The target is the ArpU family phage transcriptional regulator from Limosilactobacillus equigenerosi.

Target sequence: MEFLDGQQIDERGTAHNVDLFLTKDLEKALRFSGESRDGISSPQWSFEPSGGGYGNSQERRMGKVVTASNMVKAITDTIRNCDELNSKILFQCYIDEMKDWQVATKLGYTKEHFSRQIKRSALVEFADRYEVYGRFYHVYEDLHVYLA

Starting binder sequence: MPKKVKLEIEMEDEDGKKYRKRIFVEDVKDPKISEIVSSVRKDRLSLLPFLKAPTARIQIQSLIKFVGKNAKMRVKIEGEEWEEVKIPEELLQ

Structure prediction before any mutation:
Amino acid sequence: MEFLDGQQIDERGTAHNVDLFLTKDLEKALRFSGESRDGISSPQWSFEPSGGGYGNSQERRMGKVVTASNMVKAITDTIRNCDELNSKILFQCYIDEMKDWQVATKLGYTKEHFSRQIKRSALVEFADRYEVYGRFYHVYEDLHVYLA
Amino acid sequence: MPKKVKLEIEMEDEDGKKYRKRIFVEDVKDPKISEIVSSVRKDRLSLLPFLKAPTARIQIQSLIKFVGKNAKMRVKIEGEEWEEVKIPEELLQ
């Protein structure tokens, strides 16, 4: 893939893009797949929505339901496979929907250091790792913002 | 097999700093991506076709929010030249 050609990323822009992806795109994916954030948190719930069949054109509606389900899986797998600290930050911020100051306090960071460096680093790692899971589930998008 | 970058978007803020976003075309049969490419080629002054591909729309909106609504925007289809485009008001929400 051409972005692996060593093009320099803008970390602030990338983190901003990932933040919106994890708030807006994830919310949309949950709605269309029939899942909820509570379902991601609970070990008792399935991440496989009932509309995942490929042999039925009605249930395969050009990628809507299947794409939404696959996007939830790709996001979940990406978060779970980040570095331990960053996985925890992303899960607490975007799955548990804790406020940044709550996560910062719980982890022992100041609000400024958390927002400017700790959370930003976690969001950039998400963008870096999402390619593997996005391609596996056929929902990959390049989440990086590049410097020109 | 490497993926072709089908569409690049560049925004330039008031200080001249430039940011780029890549929208991949992984499946040439995807009607939303093909429609976007065809519409950009037909209407060089509009990004309205991007509103029909929700993931592309959100990524473009994200870039506009980050850089600023007064920034210049350019679009490049792979194999072609950069074209300056007008930011559609639908993307300024």

All structures and effects on binding described here come from computation, not from experiment.

## Step 1: K18R+R22E

With K18R+R22E in the starting binder, predicted binding is weaker. Binder K18 pairs with target A148 through its backbone, which arginine could also do. Binder R22 hydrogen-bonds to target Q7 and lies against target Y146, so its charge reversal is the likelier cause, although the variant cannot be placed reliably. The starting design remains the current lead.

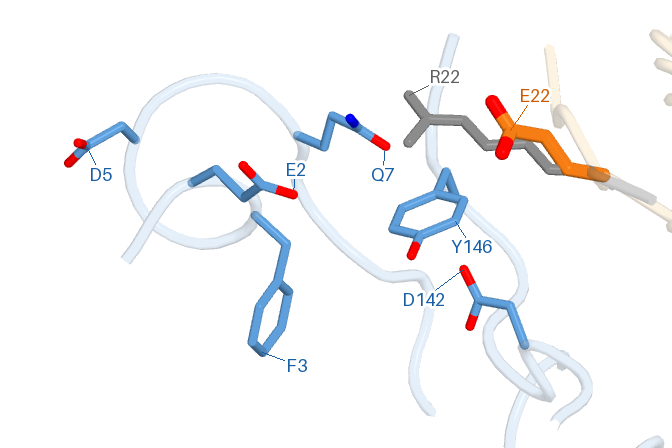
Binder R22E near target Q7, D142 and Y146, with the old side chain gray, the new one orange and target residues blue. These views use one predicted model apiece and draw its polar contacts as dashes; the text goes by what most predictions agree on, which may be fewer bonds.

## Step 2: R20N+R22D+E26S

Predicted affinity decreases sharply with R20N+R22D+E26S, and the set is dropped. All three sit on the binder's second strand, where R20 pairs with the backbone of target Y146, R22 rests on that tyrosine, and E26 only grazes target R135 and Y140. Shorter side chains may cover this surface poorly, but no dependable model shows their contacts.

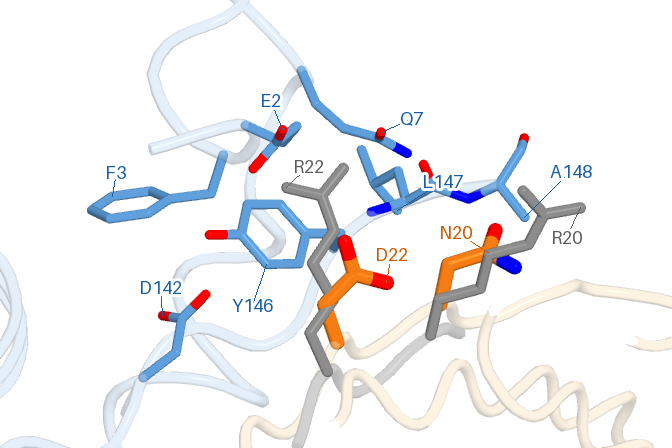
R22D and R20N, overlaid on the earlier pose, near target Q7, Y146 and A148.

## Step 3: Y19K+R22E+K65R

Y19K+R22E+K65R is predicted to destabilize the complex, so the current lead stands. The binder gives up the Y19 ring that meets target D10 and V145, and again reverses the charge at position 22. Either seems more disruptive than the conservative K65R beside target H16, though the new geometry is uncertain.

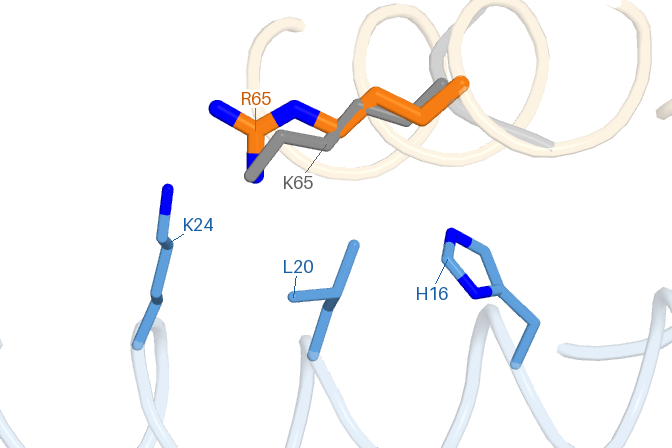
K65R, overlaid on the earlier pose, near target H16, L20 and K24.

## Step 4: K21W+Q59Y

Predicted binding is much weaker with K21W+Q59Y, and neither is kept. Binder K21 hydrogen-bonds to the backbone of target D142 and H144, while Q59, on the binder's second helix, bonds to target E141. Bulky rings may not fit these polar sites, but the variant has no trustworthy pose to confirm this.

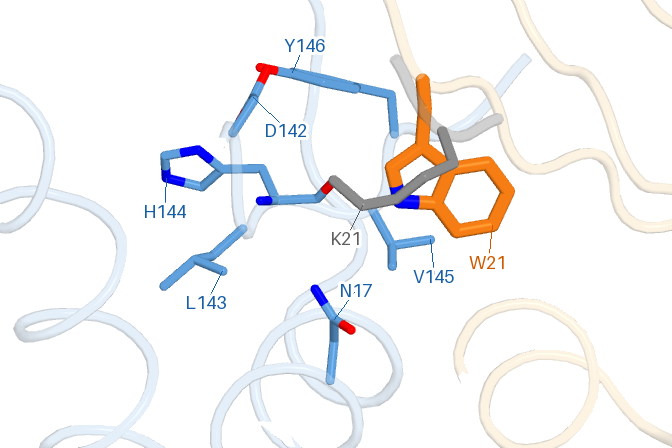
K21W, superimposed on the earlier pose, near target D142, L143 and H144.

## Step 5: K3E+F66W

K3E+F66W decreases predicted affinity and is set aside. Binder K3 is a loop residue without a lasting target contact, whereas binder F66 lies against R12, G13 and H16 of a target helix. The larger tryptophan may sit less well there, although its placement is unresolved.

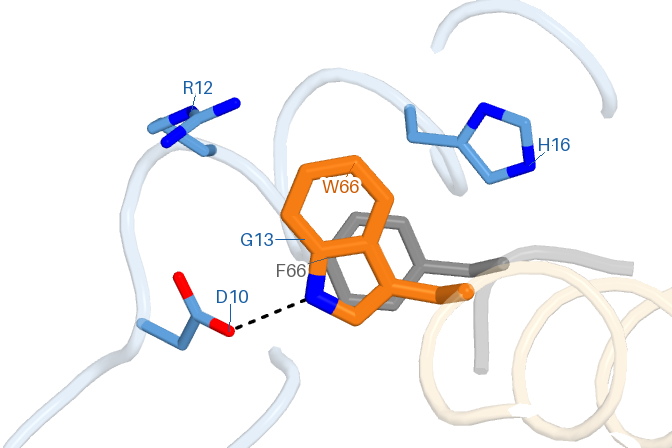
F66W beside target R12, G13 and H16.

## Step 6: E10K+F66E

The pair E10K+F66E is predicted to destabilize the complex greatly and is discarded. Binder E10 only brushes target A148, which directs suspicion to position 66. Glutamate there removes the aromatic surface and might be repelled by target D10, but no reliable structure emerges.

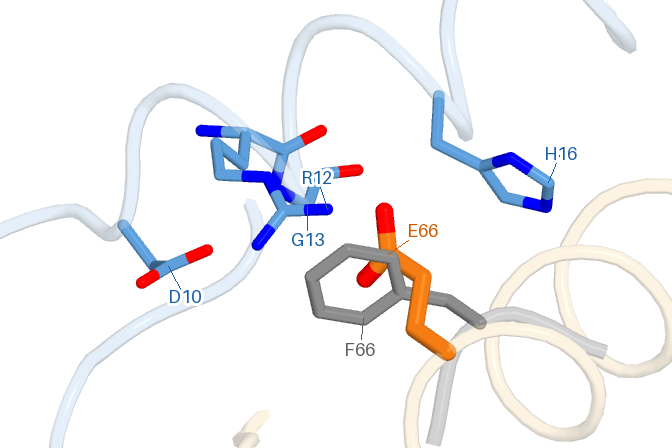
F66E, overlaid on the earlier pose, near target D10, R12 and H16.

## Step 7: K17L+R22T+F24L

With K17L+R22T+F24L, predicted binding is far weaker, leaving the current lead unchanged. Leucine cannot form the salt bridge from binder K17 to target D10. Threonine lacks the reach of binder R22 toward target Q7 and Y146, and F24L removes a ring that meets target D142. Any of these could matter, and the new contacts are unknown.

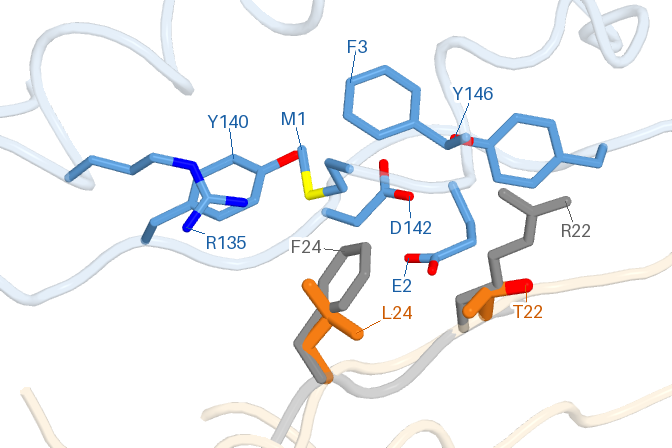
R22T and F24L, laid onto the earlier pose, near target Y140, D142 and Y146.

## Step 8: K6E+L48S

Predicted affinity increases greatly with K6E+L48S, and this variant becomes the current lead. Neither binder position, 6 on the first strand or 48 in a loop, touches the target consistently before or after. The binder does shift, however: its Y19 gains contact with target L147, and its K52 meets target E141 and forms a backbone hydrogen bond to it. Binder K21 loses its bond to target H144, while binder T55 loses its packing against target E141 and Q59 its hydrogen bond to that residue.

These exchanges do not readily explain so large a gain. An indirect effect of lower positive charge or altered loop shape is possible, and neither replacement can be credited alone.

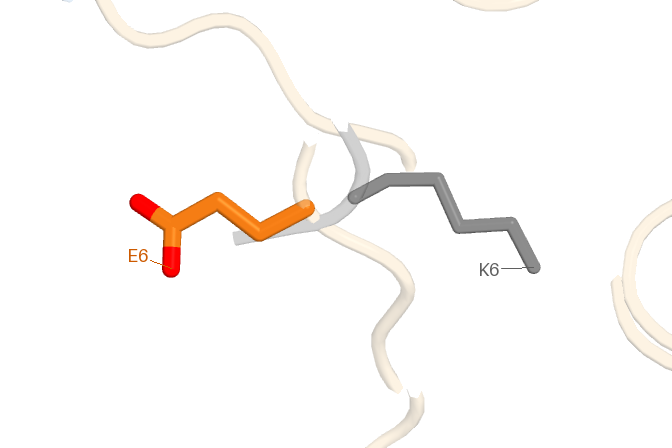
K6E on the binder, with no target residue close enough to draw.

## Step 9: V25I+K52G+F66R

V25I+K52G+F66R is predicted to stabilize the complex, and all three join the current lead. Binder F66 has no persistent contact after the shift of step 8, whereas R66 forms a salt bridge with target D10 and lies against target R12 despite their like charges. Glycine gives up the contacts of binder K52 with target Y140 and E141, and binder position 25 stays off the interface.

Elsewhere, binder R22 gains a salt bridge to target D142 and a hydrogen bond to target Y146, and binder F24 settles against D142. Binder A53 releases target F21 and E141. The new charge pairs plausibly outweigh the lost loop contacts, though no replacement is tested separately.

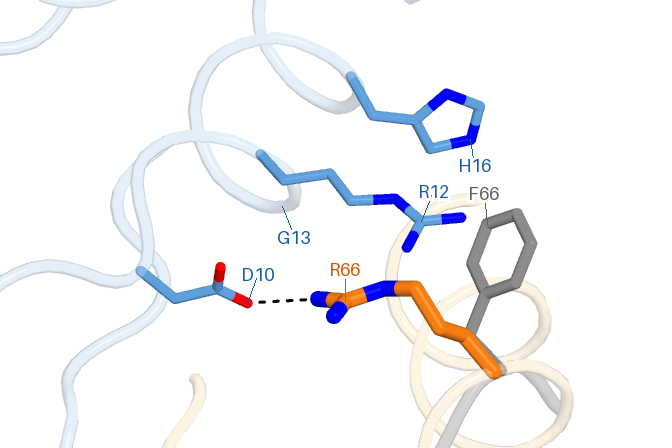
F66R beside target D10, R12, G13 and H16.

## Step 10: K29T+Q59T

Predicted binding becomes much weaker with K29T+Q59T, so both are dropped. Binder K29 reaches target V139 from a loop, and binder Q59 now rests on target N17. Threonine may be too short for either contact, and its branching suits helices poorly, but the variant cannot be positioned with confidence.

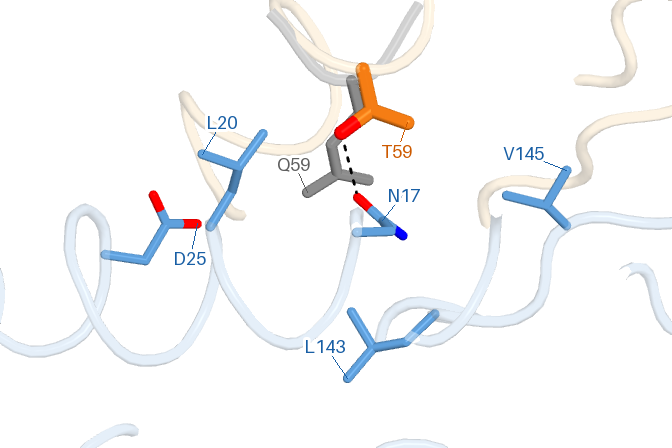
Q59T near target N17, L20 and L143.

## Step 11: K3E+K18E+Y19F

K3E+K18E+Y19F brings a large decrease in predicted affinity and is not retained. Locally, little changes: binder E18 keeps the backbone pairing with target A148, F19 still meets target D10, V145 and L147, and position 3 stays free. Farther away, binder K17, K29 and T55 lose contact with target L147, V139 and K24, respectively, while binder I58 picks up K24. The contacts leave the size of the loss unexplained, though the charge reversals or the missing hydroxyl may contribute.

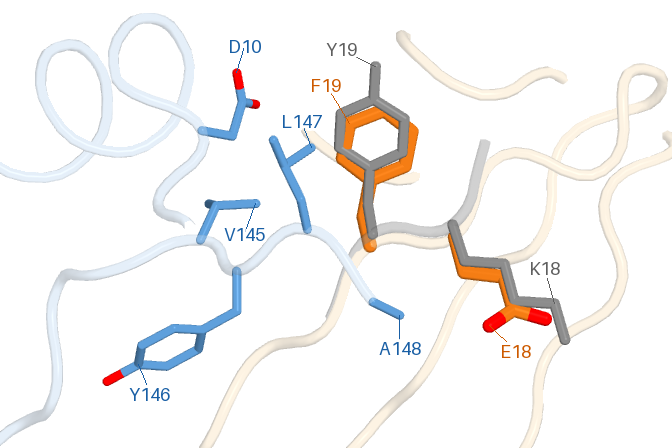
Y19F and K18E near target D10, V145, L147 and A148.

## Step 12: V28Y+I58F+R66Y

V28Y+I58F+R66Y is predicted to destabilize the complex severely, and the current lead stays. Binder V28 touches target H138 and binder I58 touches target L20, sites that larger rings may crowd. Tyrosine also cannot reproduce the salt bridge from binder R66 to target D10. No credible pose is available to distinguish these explanations.

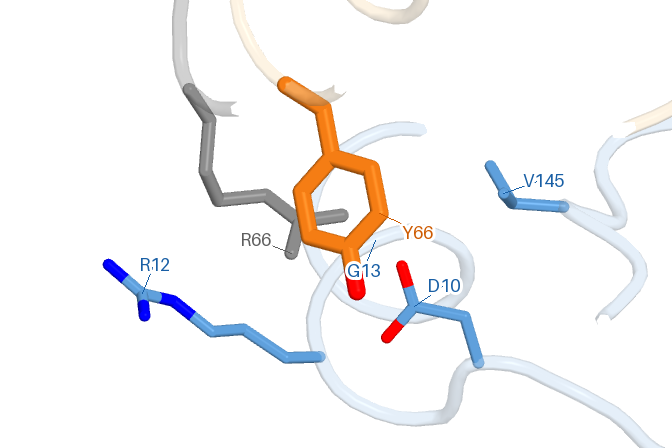
R66Y, overlaid on the earlier pose, near target D10, R12 and G13.

## Step 13: K21R+V28A+A53S

For K21R+V28A+A53S, predicted binding is far weaker, and the set is rejected. Arginine keeps the charge of binder K21, but its broader tip may fit the backbone of target D142 less well. Alanine at binder position 28 offers target H138 less surface, while binder A53 has no regular partner to lose. How the variant would sit is unclear.

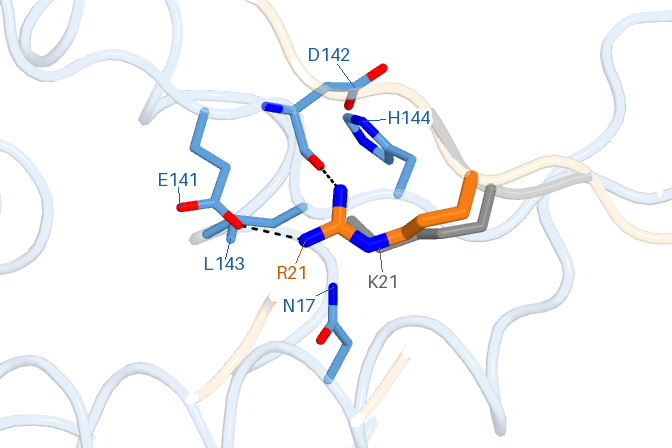
K21R near target E141, D142 and H144.

## Step 14: Y19D+Q59N

Predicted affinity decreases steeply with Y19D+Q59N, and neither is carried forward. Aspartate would put a negative charge where binder Y19 meets the acidic D10 and nonpolar V145 and L147 of the target. Asparagine shortens the reach of binder position 59 toward target N17. Both are plausible costs, inferred without a dependable model of the variant.

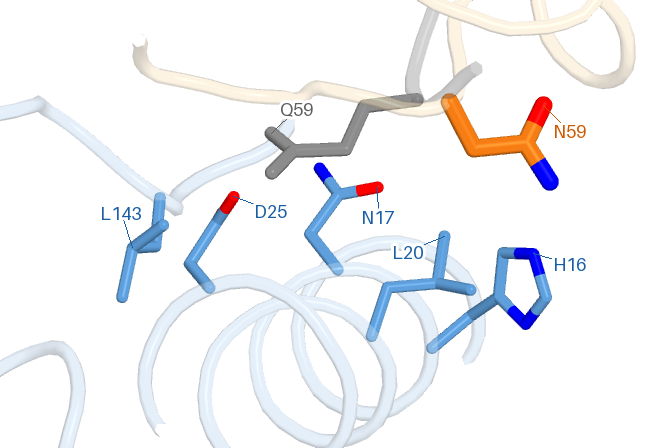
Q59N, superimposed on the earlier pose, near target H16, N17 and L20.

## Step 15: P54Y+T55H+Q59H

P54Y+T55H+Q59H is predicted to destabilize the complex strongly and is discarded. Binder P54 touches target K28, while binder T55 nestles among target L20, K24 and D25, hydrogen-bonding to the last. Rings here and at binder position 59 may hold the binder and target helices apart, though the resulting arrangement is undetermined.

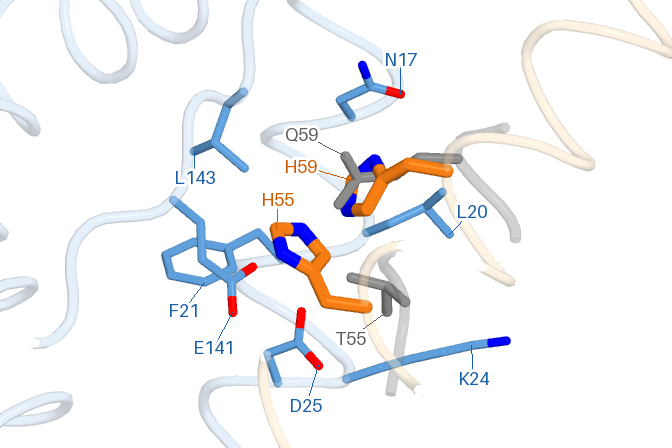
T55H and Q59H, laid onto the earlier pose, near target N17, L20, K24 and D25.

## Step 16: Y19H+L63I

With Y19H+L63I, predicted binding is much weaker, so the current lead is kept. Binder Y19 and L63 converge on target V145 from strand and helix. A smaller, more polar ring and a differently branched side chain may loosen this nonpolar cluster, but their contacts cannot be modelled reliably.

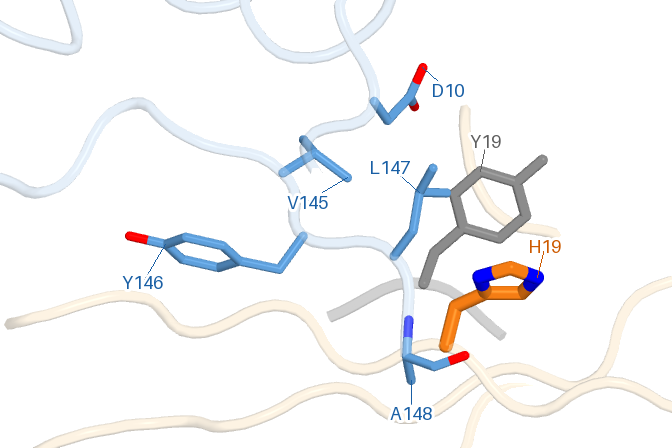
Y19H, overlaid on the earlier pose, near target D10, V145 and L147.

## Step 17: F24Y+R66K

F24Y+R66K greatly decreases predicted affinity and is not adopted. Binder K66 preserves the salt bridge to target D10 but no longer lies against target R12. Binder Y24 keeps target Y140 and loses D142. The binder also shifts, so that its R22 bonds to target Q7 while its K17, K29 and L63 part from target L147, V139 and V145, respectively. Conserving charge and aromatic character is apparently not enough to conserve the fit.

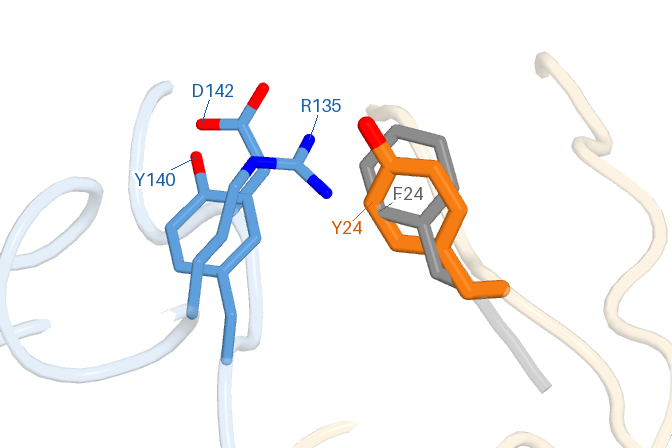
F24Y beside target R135, Y140 and D142.

## What the predictions favor

The best design overall is that of step 9, which carries K6E+V25I+L48S+K52G+F66R and has far stronger predicted binding than the start.

Final binder sequence: MPKKVELEIEMEDEDGKKYRKRIFIEDVKDPKISEIVSSVRKDRLSLSPFLGAPTARIQIQSLIKRVGKNAKMRVKIEGEEWEEVKIPEELLQ

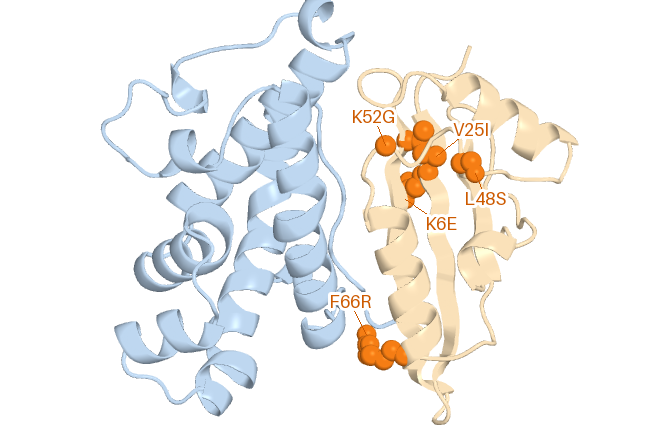
The final complex, with the target pale blue, the binder pale orange and side chains that differ from the start as orange spheres.

The predictions favor a binder strand that pairs its backbone, at positions 18 and 20, with target A148 and Y146. Along that strand they favor tyrosine at 19 against target V145 and L147, lysine at 21 and arginine at 22 engaging target D142, and phenylalanine at 24 against target Y140 and D142. In the following loop, binder V28 and K29 cover target H138 and V139.

On the binder's second helix, they favor a small hydrogen-bonding threonine at 55 for target D25, glutamine at 59 for target N17, and aliphatic I58 and L63 for target L20 and V145. At 66 they favor arginine, which reaches both target D10 and R12. The pair E6 and S48 is worth retaining in the binder, although it lies outside the interface.

The predictions disfavor acidic or short side chains at binder position 22, loss of tyrosine at 19 or glutamine at 59, and new rings at 21, 28 or around the start of the second helix. Because every replacement is tested together with others, these preferences for individual positions remain inferences.